Sequence edits in a minibinder against a PTS EIIA type-1 domain-containing protein

The target was a PTS EIIA type-1 domain-containing protein from Actinomycetes.

Target sequence: MSSPDVSTPDVGTEAPTQVISVVAPLPGRLIPLNEVPDPVFAKGLVGGGAAVIPDDDAGVLTAVAPLDGRVIKVMPHAYIVQHASGPAVLVHVGIDTVGLKGEGFTVLAQKGDQVRAGDPMITVDVTLVRSKDLSMCSPVVVLDSAADAIEPPASGGRVEAGGHLFKIPGK

Starting binder sequence: MSEEERDFRSLYEYLMERIKEVLKRIRNSGGSEDRDEILEELLDLIDEFYILRRMMERERRRQ

Predicted structure:
């Protein structure tokens, strides 16, 4: 059996259609953005997207980069990564988690880092967040997009960190 | 409605307008450095909005 003579892999080659795949930063249950218990996210004020709710017993999780890009800002509970073609995605880990002032979180990335989808950004102690009666519902939002421009994954599904979440449509 | 509730609503509308202004600046930005600062400001505003929402929720529970 002879080996194929194909020598040009296209792994990692982006499609010319300008469609960007966004991956889940955390594992868990998928919900549409309009069910997030925070009207800034639920009403589409800052953009469209989806949310992931980790299981209460997940322990310490690593939240990962949702797409290839540059780290614009990283805080213990939230981060922004901007794709080279322009779109910026916010991951906000939990709701009201700014009130923990970093407790339960460890920052792994730095502003200015170049990252790939799936690269570690922060860790979160789910047990600690839940012990403070705070939600782990974690919005993933394409900043400054129309709320209806992002088609979320089917509701009721589950995802692993790094699994497909949604696509940012091309122009 | 109480004056406190009207004051919170006014601050809510102010933060909504600030977010809209920041988003407009993102659309109008031509330089990557300016865009970075605007995106950082947006995240900070989102955190301010969370604080306002919690203040409004606490005030409603007291009434």
């Amino acid at each position: 059996m002879s080996s194929p003579d194909v020598s040009t892999p296209d792994v990692g080659t982006e499609a010319p259609t300008q469609v960007i795949s966004v991956v889940a930063p955390l594992p868990g249950r998928l919900i549409p953005l309009n069910e997030v218990p925070d009207p800034v996210f639920a009403k589409g004020l800052v953009g469209g997207g989806a949310a992931v709710i980790p299981d209460d017993d997940a322990g310490v999780l690593t939240a990962v980069a949702p797409l290839d890009g540059r780290v614009i800002k990283v805080m213990p509970h939230a981060y922004i990564v901007q794709h080279a073609s322009g779109p910026a995605v916010l991951v906000h880990v939990g709701i009201d988690t700014v009130g923990l002032k970093g407790e339960g979180f460890t920052v792994l990335a730095q502003k200015g880092d170049q990252v790939r989808a799936g690269d570690p950004m922060i860790t979160v102690d789910v047990t600690l967040v839940r012990s403070k009666d705070l939600s782990m519902c974690s919005p993933v939002v394409v900043l400054d997009s129309a709320a209806d421009a992002i088609e979320p994954p089917a509701s009721g599904g589950r995802v692993e960190a790094g699994g497909h979440l949604f696509k940012i449509p091309g122009k | 409605m109480s004056e406190e509730e009207r004051d919170f609503r006014s601050l809510y509308e102010y933060l909504m307008e600030r977010i809209k202004e920041v988003l407009k600046r993102i659309r109008n930005s031509g330089g990557s450095e300016d865009r970075d600062e605007i995106l950082e400001e947006l995240l900070d505003l989102i955190d301010e909005f969370y604080i306002l929402r919690r203040m409004m929720e606490r005030e409603r529970r007291r009434q």

All structures, and the effect of every edit on binding, were predicted computationally rather than measured.

On prediction, the first variant, L42Y+Y50F, would make binding weaker. In the binder's second helix, L42 had rested against target L143 and Y50 against target V98. The variant could not be placed reliably on the target, so contacts offered no explanation, and neither edit could be singled out.

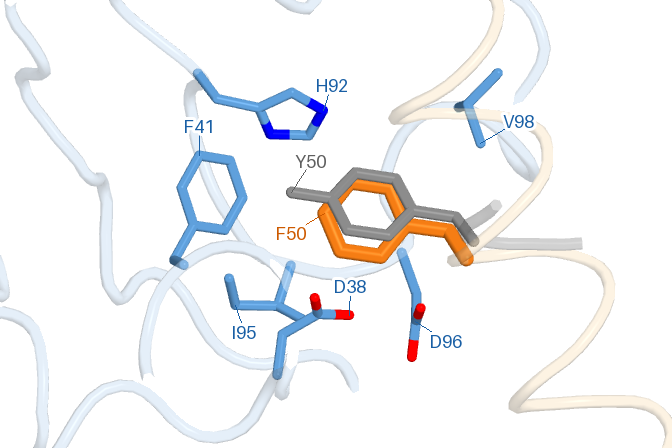
Y50F, with the old side chain in gray, the new in orange, and target residues including D96 and V98 in blue. Here and below, any dashes link polar atoms that lie close in one sampled model; some don't hold up in repeat predictions, and the text doesn't count them.

According to the model, I19W+R35Y likely diminished binding. I19, in the first helix, had lain against target L45, while R35, in the second, only grazed target Q82. No dependable bound arrangement emerged, leaving it unclear whether one aromatic replacement or both were responsible.

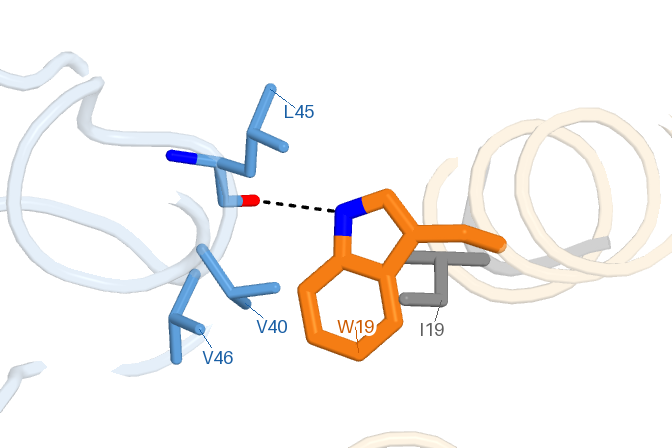
I19W beside target V40, L45 and V46.

L39R was evaluated next, and the computed call was strongly unfavorable. L39, in the second helix, had nestled among target I72, A88 and L143. The variant had no trustworthy placement, but a charged side chain was plausibly a poor match for this nonpolar patch.

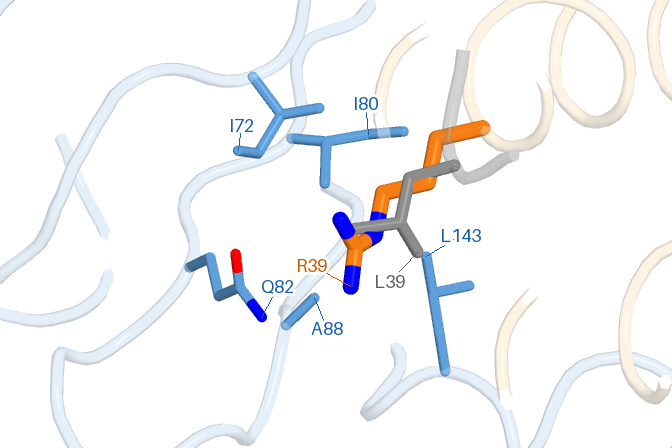
L39R among target I72, I80, Q82, A88 and L143.

Introducing Y50Q gave a large improvement in predicted binding, and the variant became the parent sequence. Where tyrosine had leaned on target V98, glutamine lay against target I95 and D96 and formed a hydrogen bond to the D96 backbone. A slim, flexible amide probably suited this loop backbone better than a rigid ring. Elsewhere, binder L23 gained contact with target V46, binder R35 hydrogen-bonded to the backbone of target G86, and the backbone of binder E40 bonded to target K73.

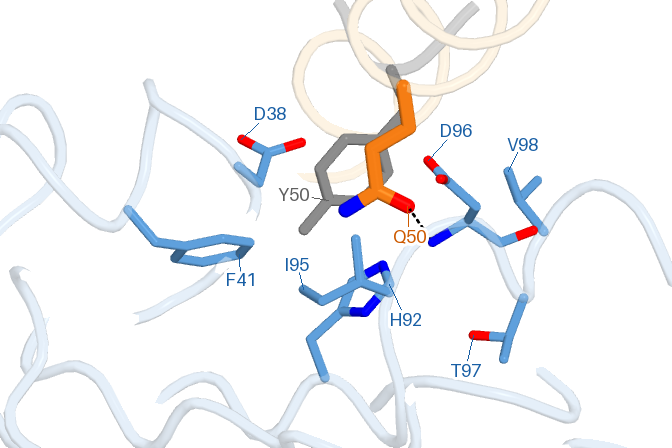
Y50Q near target H92, I95, D96 and V98.

R27K was predicted to be neutral for binding and was not kept. Lysine at this first-helix position still touched target D144 but lacked arginine's salt bridge to it, and the bond from binder R35 to target G86 also disappeared. Neither interaction appeared essential.

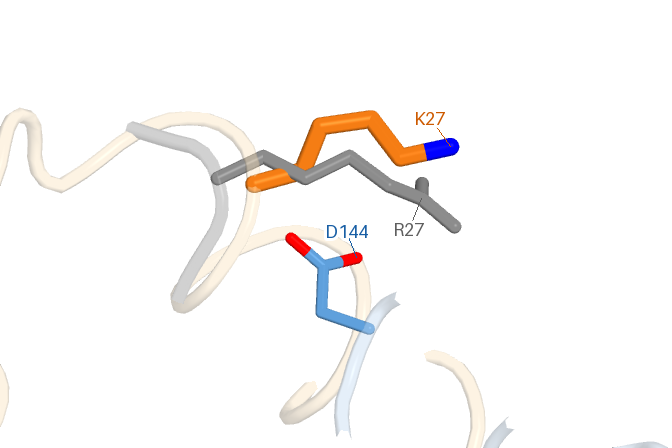
R27K beside target D144.

Following I19L+I51L, the binder was expected to bind more strongly, and both edits entered the parent sequence. L19 retained the contact with target L45 and added target V46, while L51, in the second helix, met target V98 as isoleucine had. Binder K20, L23 and F49 lost contacts with target L45, V46 and P39, respectively. Leucine, which branches farther from the backbone, may have fitted the nonpolar loop opposite position 19 better, but the gain could not be assigned to either edit alone.

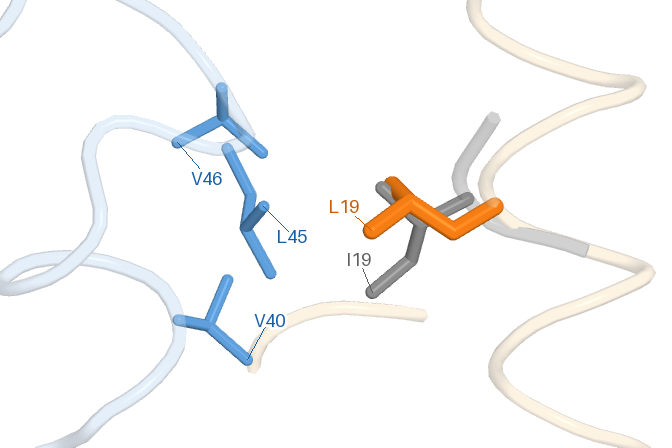
I19L beside target V40, L45 and V46.

On this prediction, R54M would make binding no different, and the parent sequence stood. R54, in the second helix, had formed a salt bridge with target D96. Methionine gave up the charge pairing but stayed against D96 and reached target G99, suggesting that the bridge was dispensable or that the new contact offset its loss.

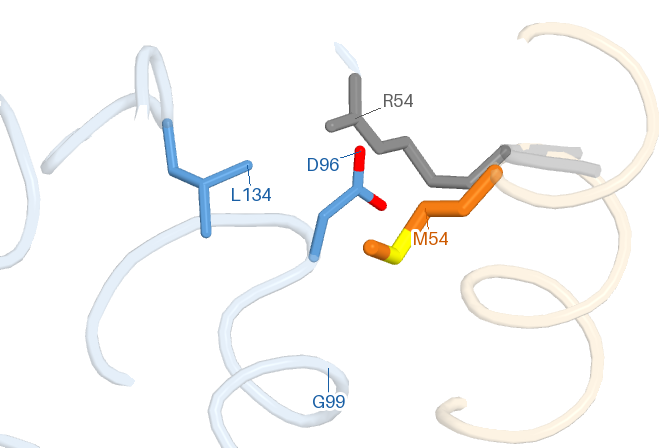
R54M near target D96, G99 and L134.

From what the model said, R35K+L39R likely diminished binding. R35 had only brushed target Q82 and G86, and lysine found no consistent partner. R39 remained against target A88 and L143 and hydrogen-bonded to the backbone of target G86, but lacked leucine's contact with target I72. The earlier result made L39R the likelier cause, although R35K was not tested alone.

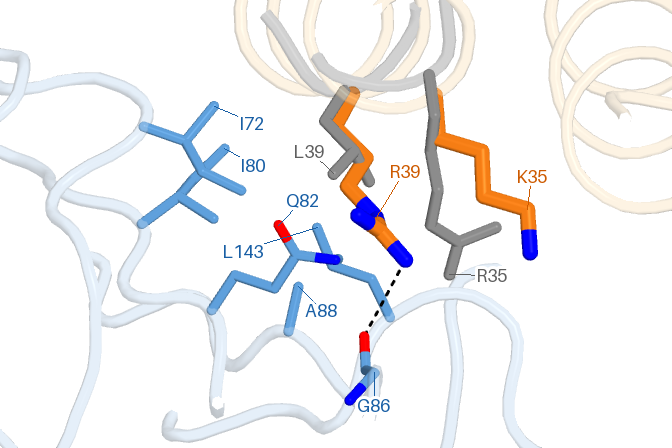
R35K+L39R near target I72, Q82, G86, A88 and L143.

L39R alone was evaluated in the current parent sequence, and the predicted effect was strongly unfavorable. Arginine preserved the contacts with target I72, A88 and L143, adding a hydrogen bond to the target G86 backbone and a salt bridge to target D144. Binder L42 gained target V46, while binder R27 lost its own bridge to D144. The added polar interactions probably failed to repay the cost of drawing a charge out of water onto a nonpolar surface.

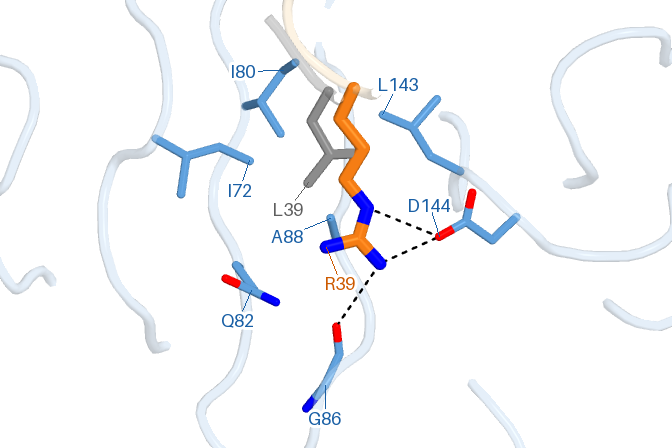
L39R among target I72, G86, A88, L143 and D144.

Introducing Q50N produced a steep decline in modelled binding. Asparagine still touched target D96 but no longer hydrogen-bonded to its backbone, and a new contact between binder L23 and target D144 did not compensate. Because asparagine carries the same amide on a chain one methylene shorter, reach appeared to matter as well as polarity.

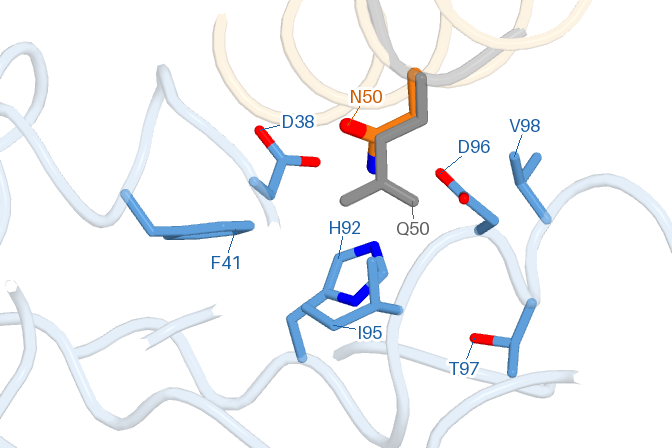
Q50N near target H92, I95, D96 and V98.

D47T was computed to be highly unfavorable for binding. D47, in the second helix, had hydrogen-bonded to target H77 and H92, whereas threonine kept only the contact with target V98. Binder Q50 picked up a bond to H92, but binder L39 and L43 lost target L143 and L90, respectively, and binder E40 lost its backbone bond to target K73. The carboxylate likely anchored the helix at the histidines in a way that a neutral hydroxyl could not.

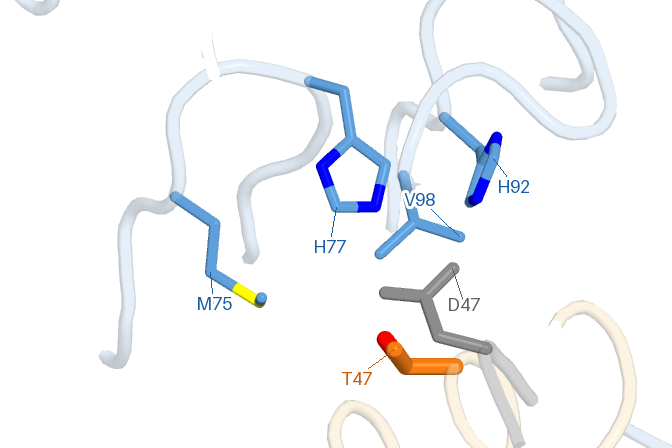
D47T among target M75, H77, H92 and V98.

Following E40G, the binder was predicted to bind about as strongly as before, and the edit was not adopted. Removing this second-helix side chain eliminated a salt bridge with target K111 and packing against target K73. The backbone hydrogen bond to K73 survived, and binder L23 gained contact with target D144. The glutamate side chain thus seemed to contribute little on balance.

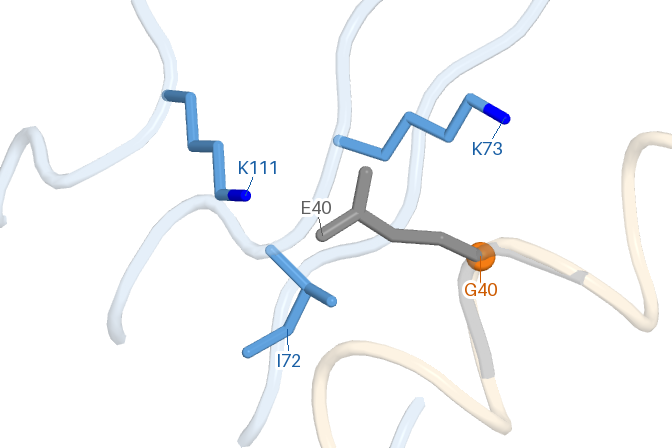
E40G near target I72, K73 and K111.

As modelled, L23A+D36T would leave binding essentially unchanged, so the parent sequence was retained. In the first helix, L23 had only skimmed target L45 and D144, and alanine met target V46. In the second, T36 kept aspartate's contact with target I72 but not its salt bridge to target R70. Binder L19 shifted from target L45 to V40, binder I26 from target D144 to L143, and binder R27 exchanged its D144 bridge for contact with target S145. This region apparently tolerated some rearrangement.

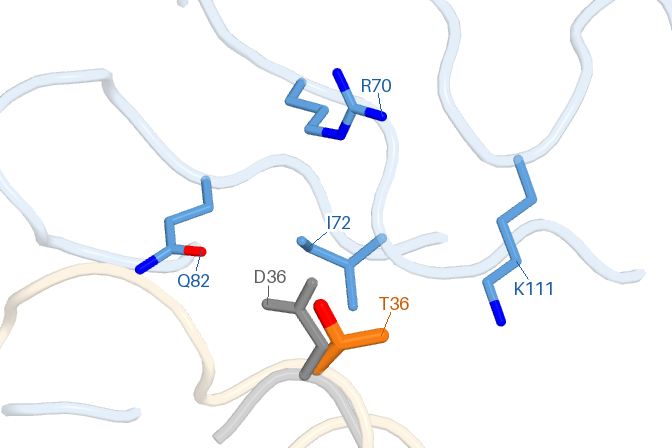
D36T near target R70, I72, Q82 and K111.

The model indicated that D36T+L39R likely weakened binding. T36 traded the bridge to target R70 for a hydrogen bond to target Q82. R39 kept leucine's nonpolar partners, bonded to target Q82 and the G86 backbone, and paired with target D144, while binder L42 moved from target L143 to V46. The decline was smaller than with L39R alone, so threonine may have softened the penalty, but extra polar bonds again did not make up for leucine.

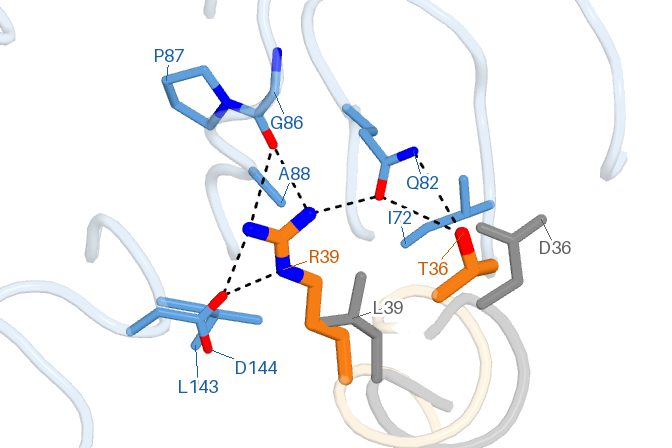
D36T+L39R among target I72, Q82, G86, L143 and D144.

R27H was assessed for its effect on binding, and the computed call was neutral. Histidine replaced the salt bridge to target D144 with a hydrogen bond and was not carried forward. Together with R27K, this suggested that the position did not specifically require arginine.

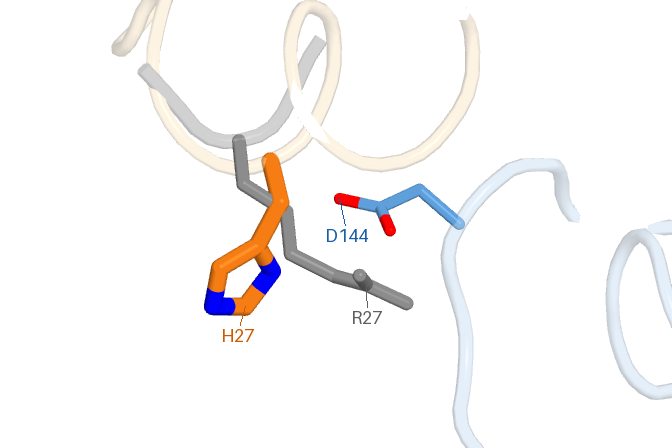
R27H beside target D144.

Introducing L43F+I46Y brought a large decline in predicted binding. In the middle of the second helix, L43 had sat among target K73, M75, A78, I80 and L90, and I46 against target F41 and V46. The variant could not be positioned with confidence. Aromatic rings may have been too bulky for these sites, although the two edits were not separated.

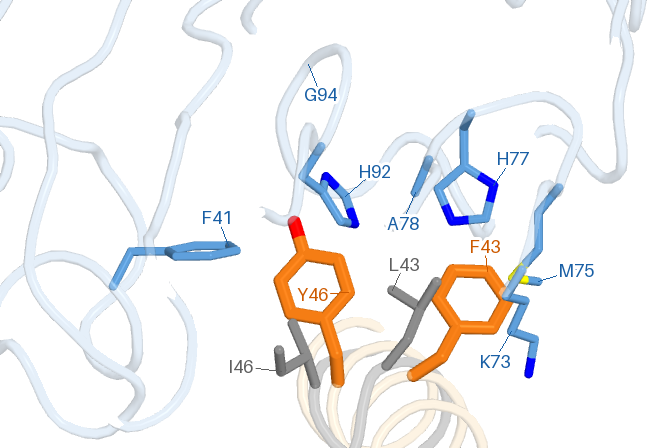
L43F+I46Y laid onto the parent sequence's pose, near target F41, K73, M75, A78 and H92.

L39R+Q50K was predicted to be highly unfavorable for binding. It replaced both the leucine facing target I72, A88 and L143 and the glutamine bonded to the target D96 backbone, and yielded no reliable complex. Since L39R was already very costly alone, the effect of lysine remained unresolved.

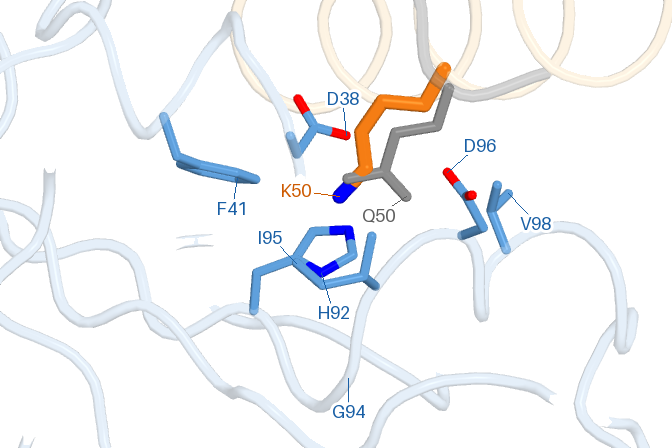
Q50K near target D38, H92, I95 and D96.

Following E40L+I46L, the binder was expected to bind far more weakly. L40 lay against target I72 and K73 but lacked the backbone bond to K73 and the bridge to target K111. L46 kept isoleucine's partners, target F41 and V46. Nearby, binder L43 lost target L90, and binder D44 lost its salt bridge to target K73. The tolerance of E40G argued against loss of glutamate as the sole cause, but either leucine could have altered how the helix was seated.

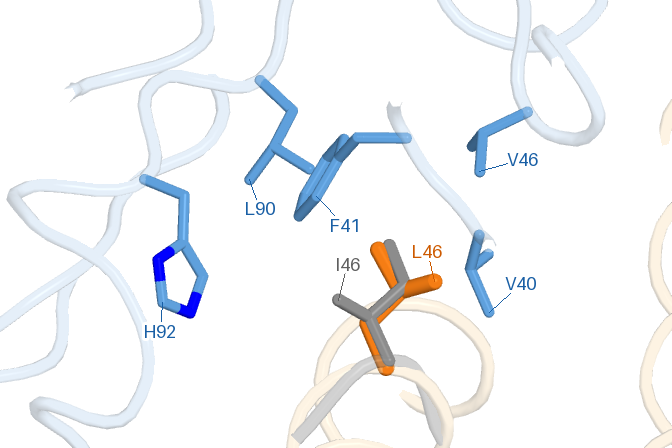
I46L among target V40, F41, V46, L90 and H92.

On this prediction, M16L would make binding no different, and it was not retained. M16, in the first helix, had rested on target L45, which the shorter leucine scarcely reached. That contact therefore seemed to be a minor one.

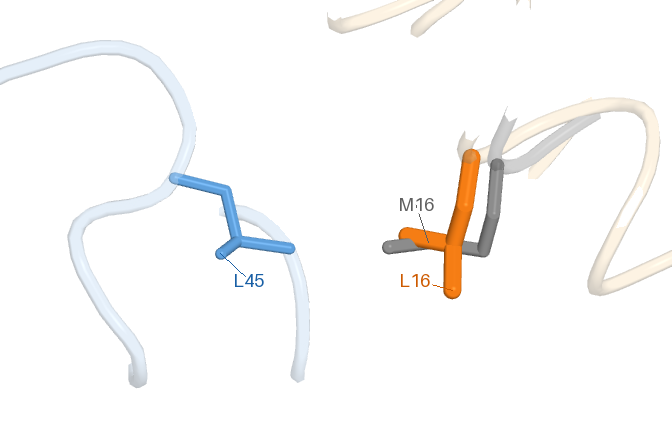
M16L beside target L45.

The best design overall carried I19L+Y50Q+I51L. It had a confidently modelled interface and was predicted to bind far better than the starting design.

Final binder sequence: MSEEERDFRSLYEYLMERLKEVLKRIRNSGGSEDRDEILEELLDLIDEFQLLRRMMERERRRQ

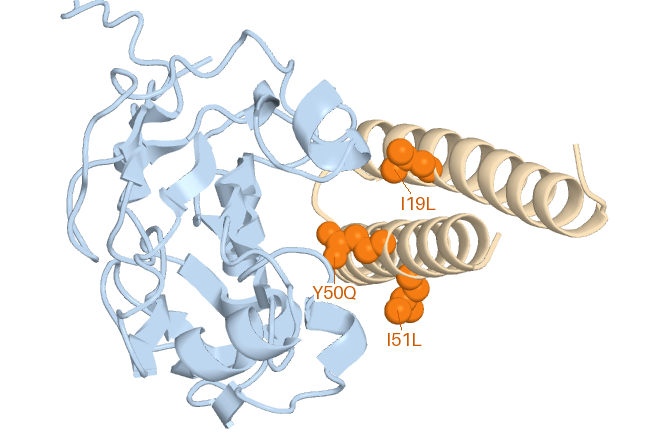
The final complex, with the target in pale blue, the binder in pale orange and the I19L, Y50Q and I51L side chains as orange spheres.

Taken together, the predictions favored a binder whose second helix combined aliphatic packing with precisely placed polar groups. Single edits gave the clearest support to leucine at position 39 against target I72, A88 and L143, aspartate at 47 bonded to target H77 and H92, and glutamine at 50 reaching the target D96 backbone. Paired edits supported keeping L43 on the patch around target M75 and I80 and I46 against target F41 and V46, and favored leucines at 19 and 51, facing target L45 and V46 and target V98, respectively.

Binder positions 16, 23, 27, 36 and 54 accepted the replacements tried, and position 40 accepted glycine, so several salt bridges appeared dispensable. The predictions disfavored arginine at 39 even when it added polar bonds, threonine at 47, and a shorter amide or the original tyrosine at 50. With less certainty about the individual edits, they also disfavored E40L+I46L and the variants that placed aromatic rings at the aliphatic positions 19, 42, 43 and 46.